# Substitutions in a minibinder against a RelE/ParE family toxin

The target was a RelE/ParE family toxin from a type II toxin-antitoxin system of Cystobacterineae. Its binding site spanned strands, adjoining loops and helices, with both hydrophobic and charged side chains.

Target sequence: MNHAPLYTVEFYEEANGSSPVFKWMTEELSPAQRRVVTAALEELVAPMGPDIAGTEFGKNLGGGVIELRLRQDAAQLLKRVGKPPREPHPEDMGEEILLRIFFHPHGRKRALVLHGYDKGRNPSMRHQQQQIAIAEARRVRFKQREKQRDKRAGKPRGGK

The starting design was a 75-residue minibinder that met this site mainly through its third helix.

Starting sequence: MLTLEEELALLRRRFRGLRAMGPRATREERQRFMRSLRRFMRRAAGSRDPDMREEAPSFAAYVVFIYLGEGISIQ

Computed backbone of the complex, before any changes:
Amino acid sequence: MNHAPLYTVEFYEEANGSSPVFKWMTEELSPAQRRVVTAALEELVAPMGPDIAGTEFGKNLGGGVIELRLRQDAAQLLKRVGKPPREPHPEDMGEEILLRIFFHPHGRKRALVLHGYDKGRNPSMRHQQQQIAIAEARRVRFKQREKQRDKRAGKPRGGK
Amino acid sequence: MLTLEEELALLRRRFRGLRAMGPRATREERQRFMRSLRRFMRRAAGSRDPDMREEAPSFAAYVVFIYLGEGISIQ
């Protein structure tokens, strides 16, 4: 158990306030996938942030983007992340998980979830590269909006 | 009287504790937490600190995501 302060998990928002990754996680995932993602955010991303890249669960893609790699059947993965259910859900025992989730650690212990996709539905390298590009573009747009927000609030950006 | 930063830190700790309790956390305990979170959100919305105005809804969205993923009512 890690005693360091937890990262605050955030979800990327478009200019209009909608969050495509939040919608994907809540509307597109199966119940088993959703339980696994929930556990991973709580037990990996929040406690570790960028340190996930030093584990089997993560990879540093550069440019401030970390890839969270969720692979295995749902029951094994829940056990692996430290969240075995008290009463196992039968569907978790047979459902294979192959998800990629991209996040950007920033600020004081904040972890912005940028994008995610189900690699099991489309495993091609080209599709994977397209999904990484989406995450990278969202990180750039986030930093641009953060800079504009800080400029309007009078925060020094160039002199830190 | 807590600062907004102290109140957020307290709410994060309370949420972590409720999560560690799992099924032992009662509906009443979750409802008390949600009332405290909603009060905090109203207070944070009036803050002159843009970081606080941003962090409060981010934490609230995270709480909503966790509870929805487990089928827990947040009404």

All structures and outcomes below came from a structural model, so they are plausible predictions that no experiment has checked. Each candidate was made from, and compared with, the best design so far.

## I66T

The I66T candidate ranked worse than the starting design and was set aside. Binder Ile66, in the third helix, had rested against target Thr38. Threonine is smaller and more polar, which may have weakened that packing, but the variant could not be placed reliably enough to read its contacts.

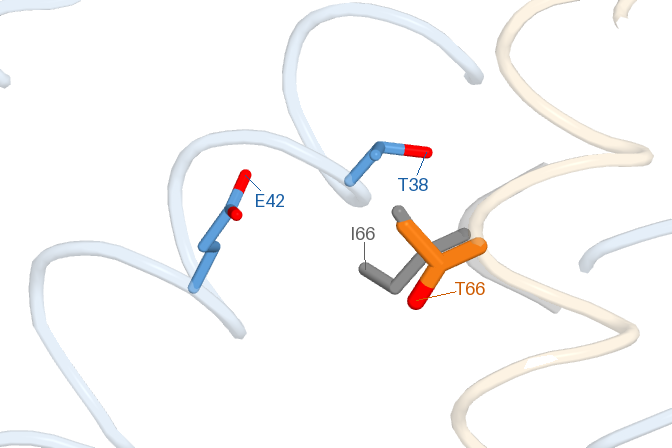
I66T laid onto the earlier design's pose, with the old side chain in gray, the new one in orange, and target Thr38 and Glu42 in blue. Only one of the repeated predictions is pictured each time, with dashes for its possible hydrogen bonds; a bond that most other predictions lack is treated as absent in the text.

## P57R

With P57R, the modelled interface improved. Binder Pro57 had made no consistent contact, whereas arginine formed a salt bridge with Glu13 in a target loop. Removing a proline may also have steadied the third helix. The candidate became the best design so far, despite losing a hydrogen bond from binder Arg12 to target Thr8 and a salt bridge from binder Asp51 to target Lys155.

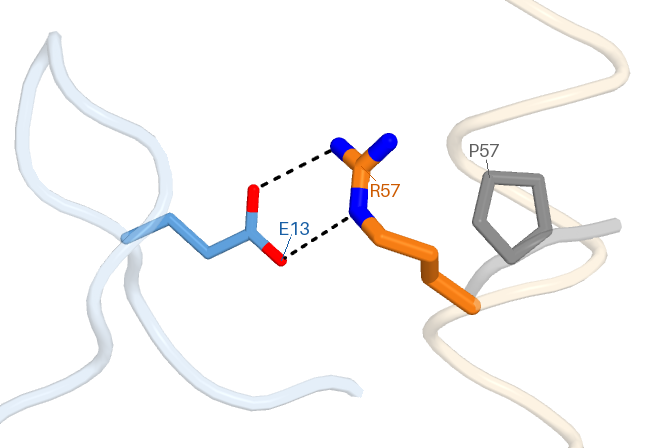
P57R beside target Glu13.

## A61F

A61F was predicted to be neutral and was not kept. Binder Ala61 already touched target Phe11 and Phe22, and the phenylalanine ring reached target Glu13 and Ser19 as well. Covering more surface from this position was apparently not enough to help.

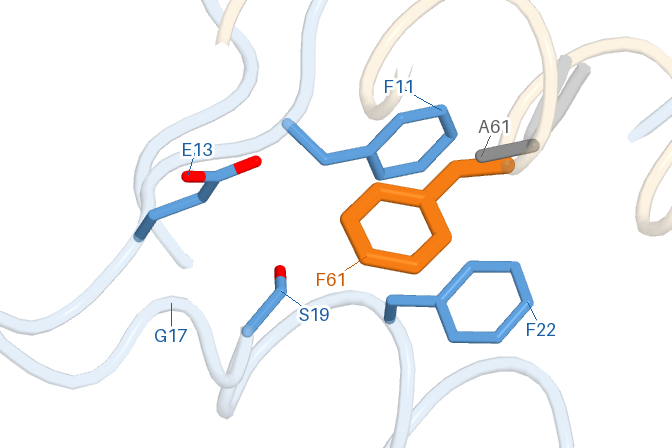
A61F among target Phe11, Glu13, Ser19 and Phe22.

## E55R

The E55R candidate scored far above the best design so far and replaced it. Binder Glu55 had formed a salt bridge with target Arg110, and the new arginine still lay against that residue, now with like charges close together. That local change does not explain the gain.

The benefit may have come from adjustments nearby. Binder Asp51 switched its salt bridge from target Arg149 to Arg110, and binder Ser58 gained a hydrogen bond to the backbone of target Phe11.

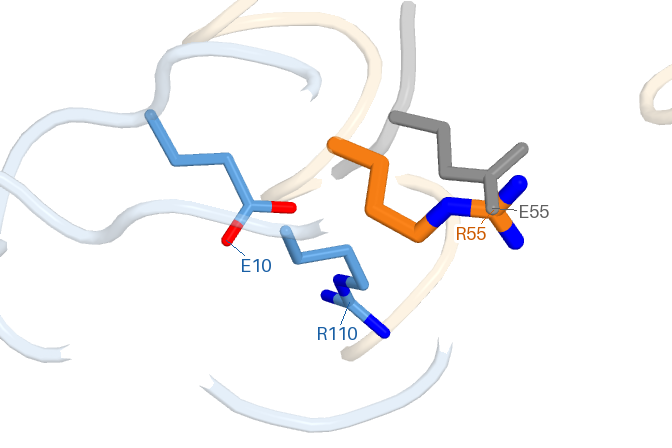
E55R near target Glu10 and Arg110.

## G69Q

G69Q made a much poorer predicted binder, so glycine stayed. Binder Gly69 had only grazed Arg34, Arg35 and Thr38 on a target helix. Glutamine pressed against all three, while binder Leu68 lost its contact with target Arg34. The helices probably approached too closely here to accept a long side chain without shifting.

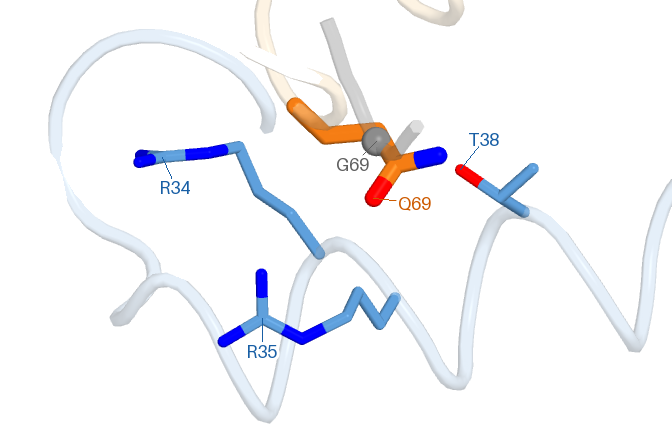
G69Q facing target Arg34, Arg35 and Thr38.

## R57N

The modelled interface deteriorated sharply with R57N, which was discarded. Asparagine, short and uncharged, lost the salt bridge to target Glu13 and found no lasting partner. Binder Ser58 and Tyr62 also lost their contacts with target Phe11, suggesting that the arginine helped seat this stretch of helix against the strand.

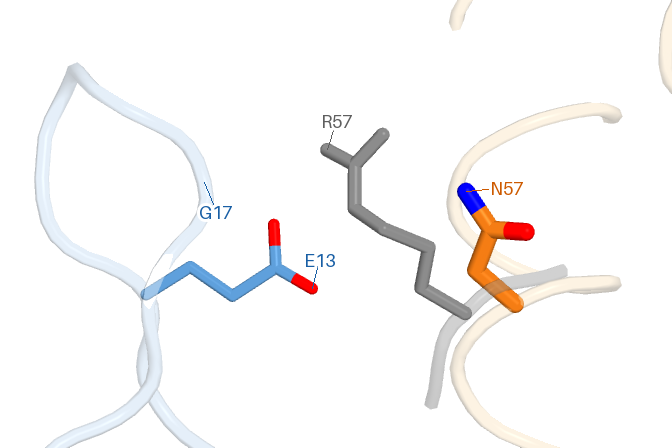
R57N with target Glu13 and Gly17.

## E70K

E70K left the ranking essentially unchanged and was not carried forward. Binder Glu70 had sat near the like-charged target Glu42 while pairing with target Arg86. Lysine paired with Glu42 instead and touched target Thr38. With both charges available on the target, one salt bridge may simply have replaced another.

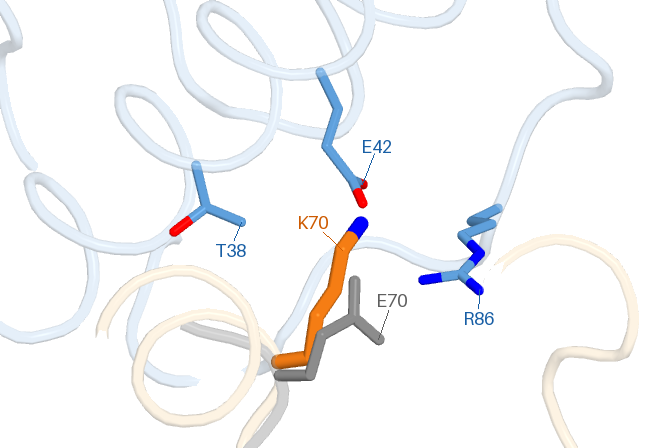
E70K among target Thr38, Glu42 and Arg86.

## F65Y

F65Y was predicted to be strongly deleterious, and phenylalanine was retained. Binder Phe65 had nestled among target Met25, Arg34, Val37, Thr38 and Leu41. Tyrosine kept these neighbours and added target Phe11, Phe22 and Thr26, but binder Ser58 and Tyr62 lost their hold on Phe11. A hydroxyl is costly to bury in a largely hydrophobic pocket, and accommodating it may have displaced the helix.

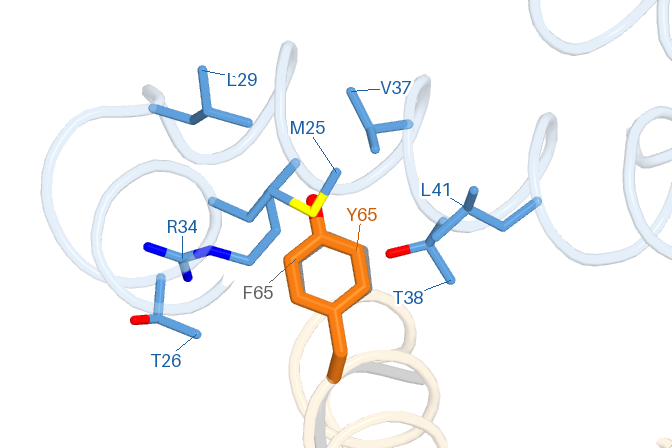
F65Y surrounded by target Met25, Thr26, Arg34, Val37, Thr38 and Leu41.

## R12S/I66S

The double substitution R12S/I66S ranked worse and was dropped. In the binder's first helix, Ser12 gave up the contact that arginine had made with target Thr8. In the third, Ser66 only brushed target Thr38 and Glu42, where isoleucine had packed. Either loss could have been responsible, although the result agreed with I66T in disfavoring a small polar residue at position 66.

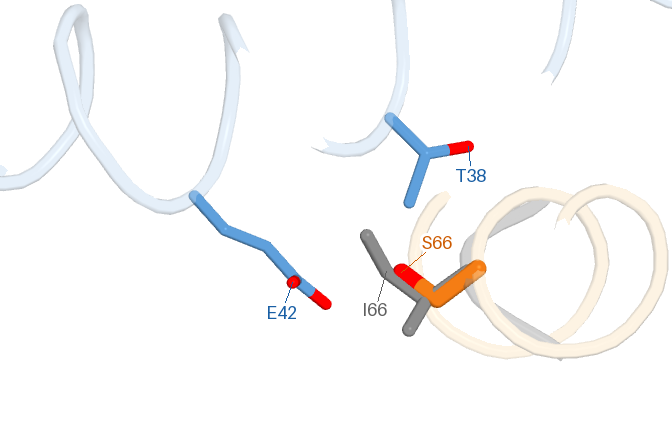
I66S opposite target Thr38 and Glu42.

## R57K

R57K scored far below the best design so far, and arginine stayed. Lysine preserved the salt bridge to target Glu13 and added a hydrogen bond to the backbone of target Gly17. As with asparagine, however, binder Ser58 and Tyr62 lost their contacts with target Phe11. Positive charge alone seemed insufficient: the longer reach and flat guanidinium group of arginine may have allowed pairing without disturbing those neighbours.

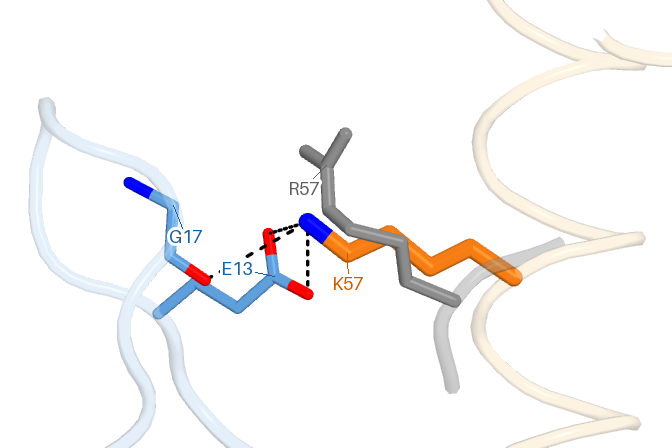
R57K with target Glu13 and Gly17.

## S58A

The S58A candidate was a far poorer predicted binder and was not kept. Alanine still touched target Glu10 but lacked the hydroxyl that had bonded to the backbone of target Phe11. Binder Tyr62 also came away from Phe11. Since alanine generally favors helices, the missing hydrogen bond was a likelier cause than any loss of helix stability.

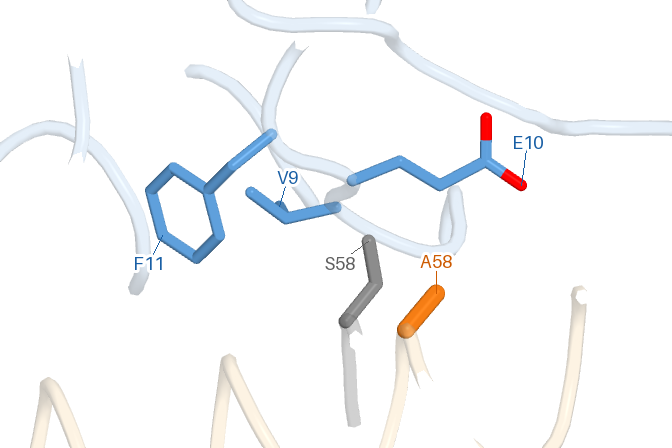
S58A against target Val9, Glu10 and Phe11.

## E54Q/A61R

Together, E54Q/A61R improved the modelled interface, and both substitutions were carried forward. Binder Glu54 had paired with target Arg145 and Arg149 but lay close to the negative target Glu13. Neutral glutamine gave up those pairs, rested against Glu13 and hydrogen-bonded to target Arg110.

Binder Arg61 kept alanine's contacts with target Phe11 and Phe22. In the target loop, it added packing against Ser19, a salt bridge to Glu13 and a hydrogen bond to the Gly17 backbone. Both changes plausibly suited the acidic loop, and this candidate did not separate their contributions.

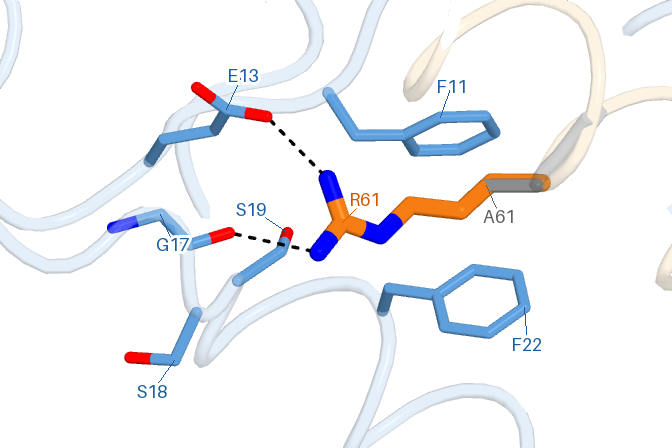
A61R among target Phe11, Glu13, Gly17, Ser19 and Phe22.

## D51R/R61A

D51R/R61A was predicted to be deleterious, and neither substitution was adopted. Binder Asp51 had paired with target Arg110 and Arg149, whereas arginine found the acidic target Glu146 and Asp150. Meanwhile, binder Ala61 no longer reached the target loop, and binder Gln54 lost its bond to Arg110. The new salt bridges apparently did not offset these losses, though the effect of D51R alone remained unknown.

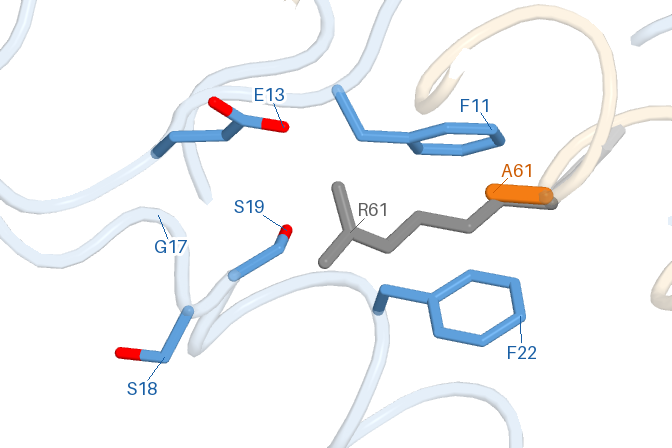
R61A near target Phe11, Glu13, Gly17, Ser19 and Phe22.

## R19N/Y62I

The R19N/Y62I candidate scored below the best design so far and was set aside. In the binder's first helix, Asn19 offered target Glu42 a hydrogen bond in place of arginine's salt bridge. Binder Ile62 touched target Val9 and Phe11, as tyrosine had. The cost could have come from the lost charge pair, a less snug fit without the aromatic ring, or both.

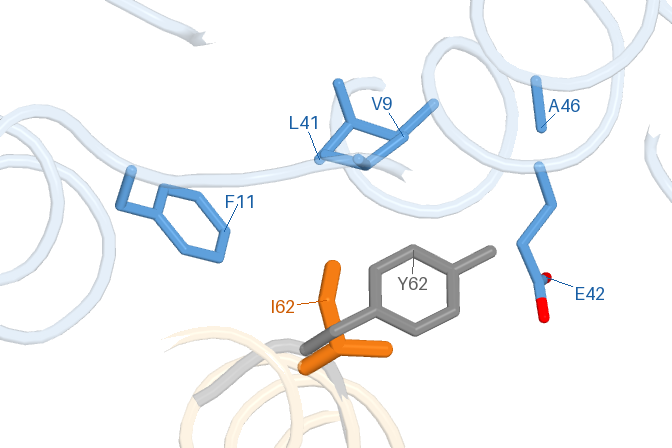
Y62I with target Val9, Phe11, Leu41, Glu42 and Ala46.

## R61V

With R61V, the modelled interface deteriorated greatly, so arginine remained. Valine maintained contact with target Phe11 and Phe22 but lost Glu13, Gly17 and Ser19. This single substitution supported a role for arginine's polar contacts with the loop, which phenylalanine had not supplied either. Valine's β-branched shape, which suits helices poorly, may have added to the penalty.

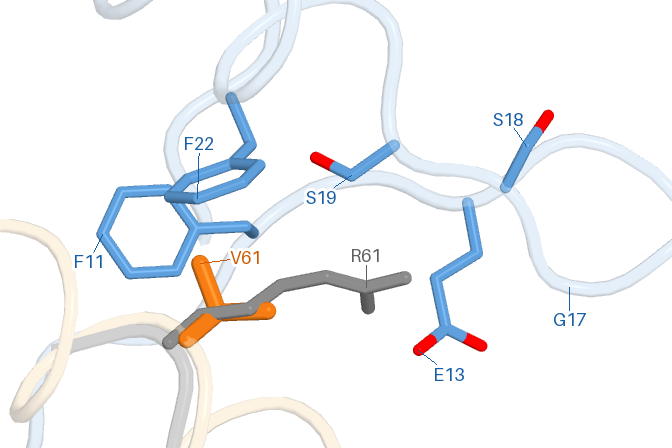
R61V beside target Phe11, Glu13, Gly17, Ser19 and Phe22.

## S58T

S58T ranked worse and was not retained. Threonine kept both the packing against target Glu10 and the hydrogen bond to the backbone of target Phe11, so the contacts did not explain the decline. Its extra methyl group may have been awkward so near the strand.

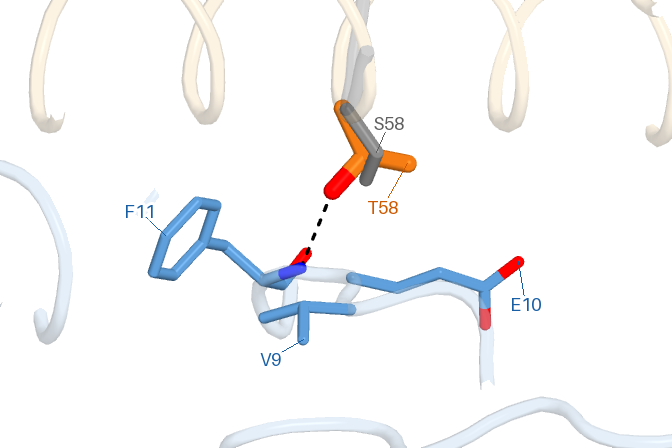
S58T against target Val9, Glu10 and Phe11.

## The final design: E54Q/E55R/P57R/A61R

The best design overall carried E54Q/E55R/P57R/A61R. It ranked far better than the starting design, and its interface was predicted with confidence.

Final sequence: MLTLEEELALLRRRFRGLRAMGPRATREERQRFMRSLRRFMRRAAGSRDPDMRQRARSFARYVVFIYLGEGISIQ

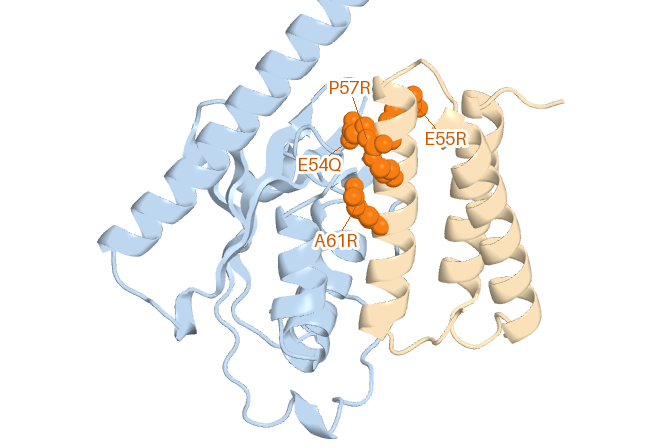
The final complex, with the target in pale blue, the binder in pale orange and the side chains that differ from the start as orange spheres.

## What this target wants from a binder

The predictions favored an interface carried by the binder's third helix, with polar contacts at one end and hydrophobic packing at the other. Around target Glu13, they favored binder Arg57 and Arg61, the latter accompanied by a neutral Gln54. They also preferred arginine to glutamate at binder position 55, despite the nearby target Arg110. Binder Ser58 supplied a small hydroxyl-bearing side chain for the backbone of target Phe11, a bond that disappeared in several of the steepest declines.

Against the target's helices, the predictions favored binder Phe65 in the hydrophobic pocket, a nonpolar Ile66 and a compact Gly69. Binder Arg12, Arg19 and Tyr62 looked worth keeping, though each was changed only alongside another residue. Binder position 70 tolerated either charge.

On the binder, the predictions argued against lysine or asparagine at 57, alanine or threonine at 58, valine at 61, tyrosine at 65, small polar residues at 66 and glutamine at 69. Neither chemical similarity nor a wider set of contacts was enough to make a better predicted binder.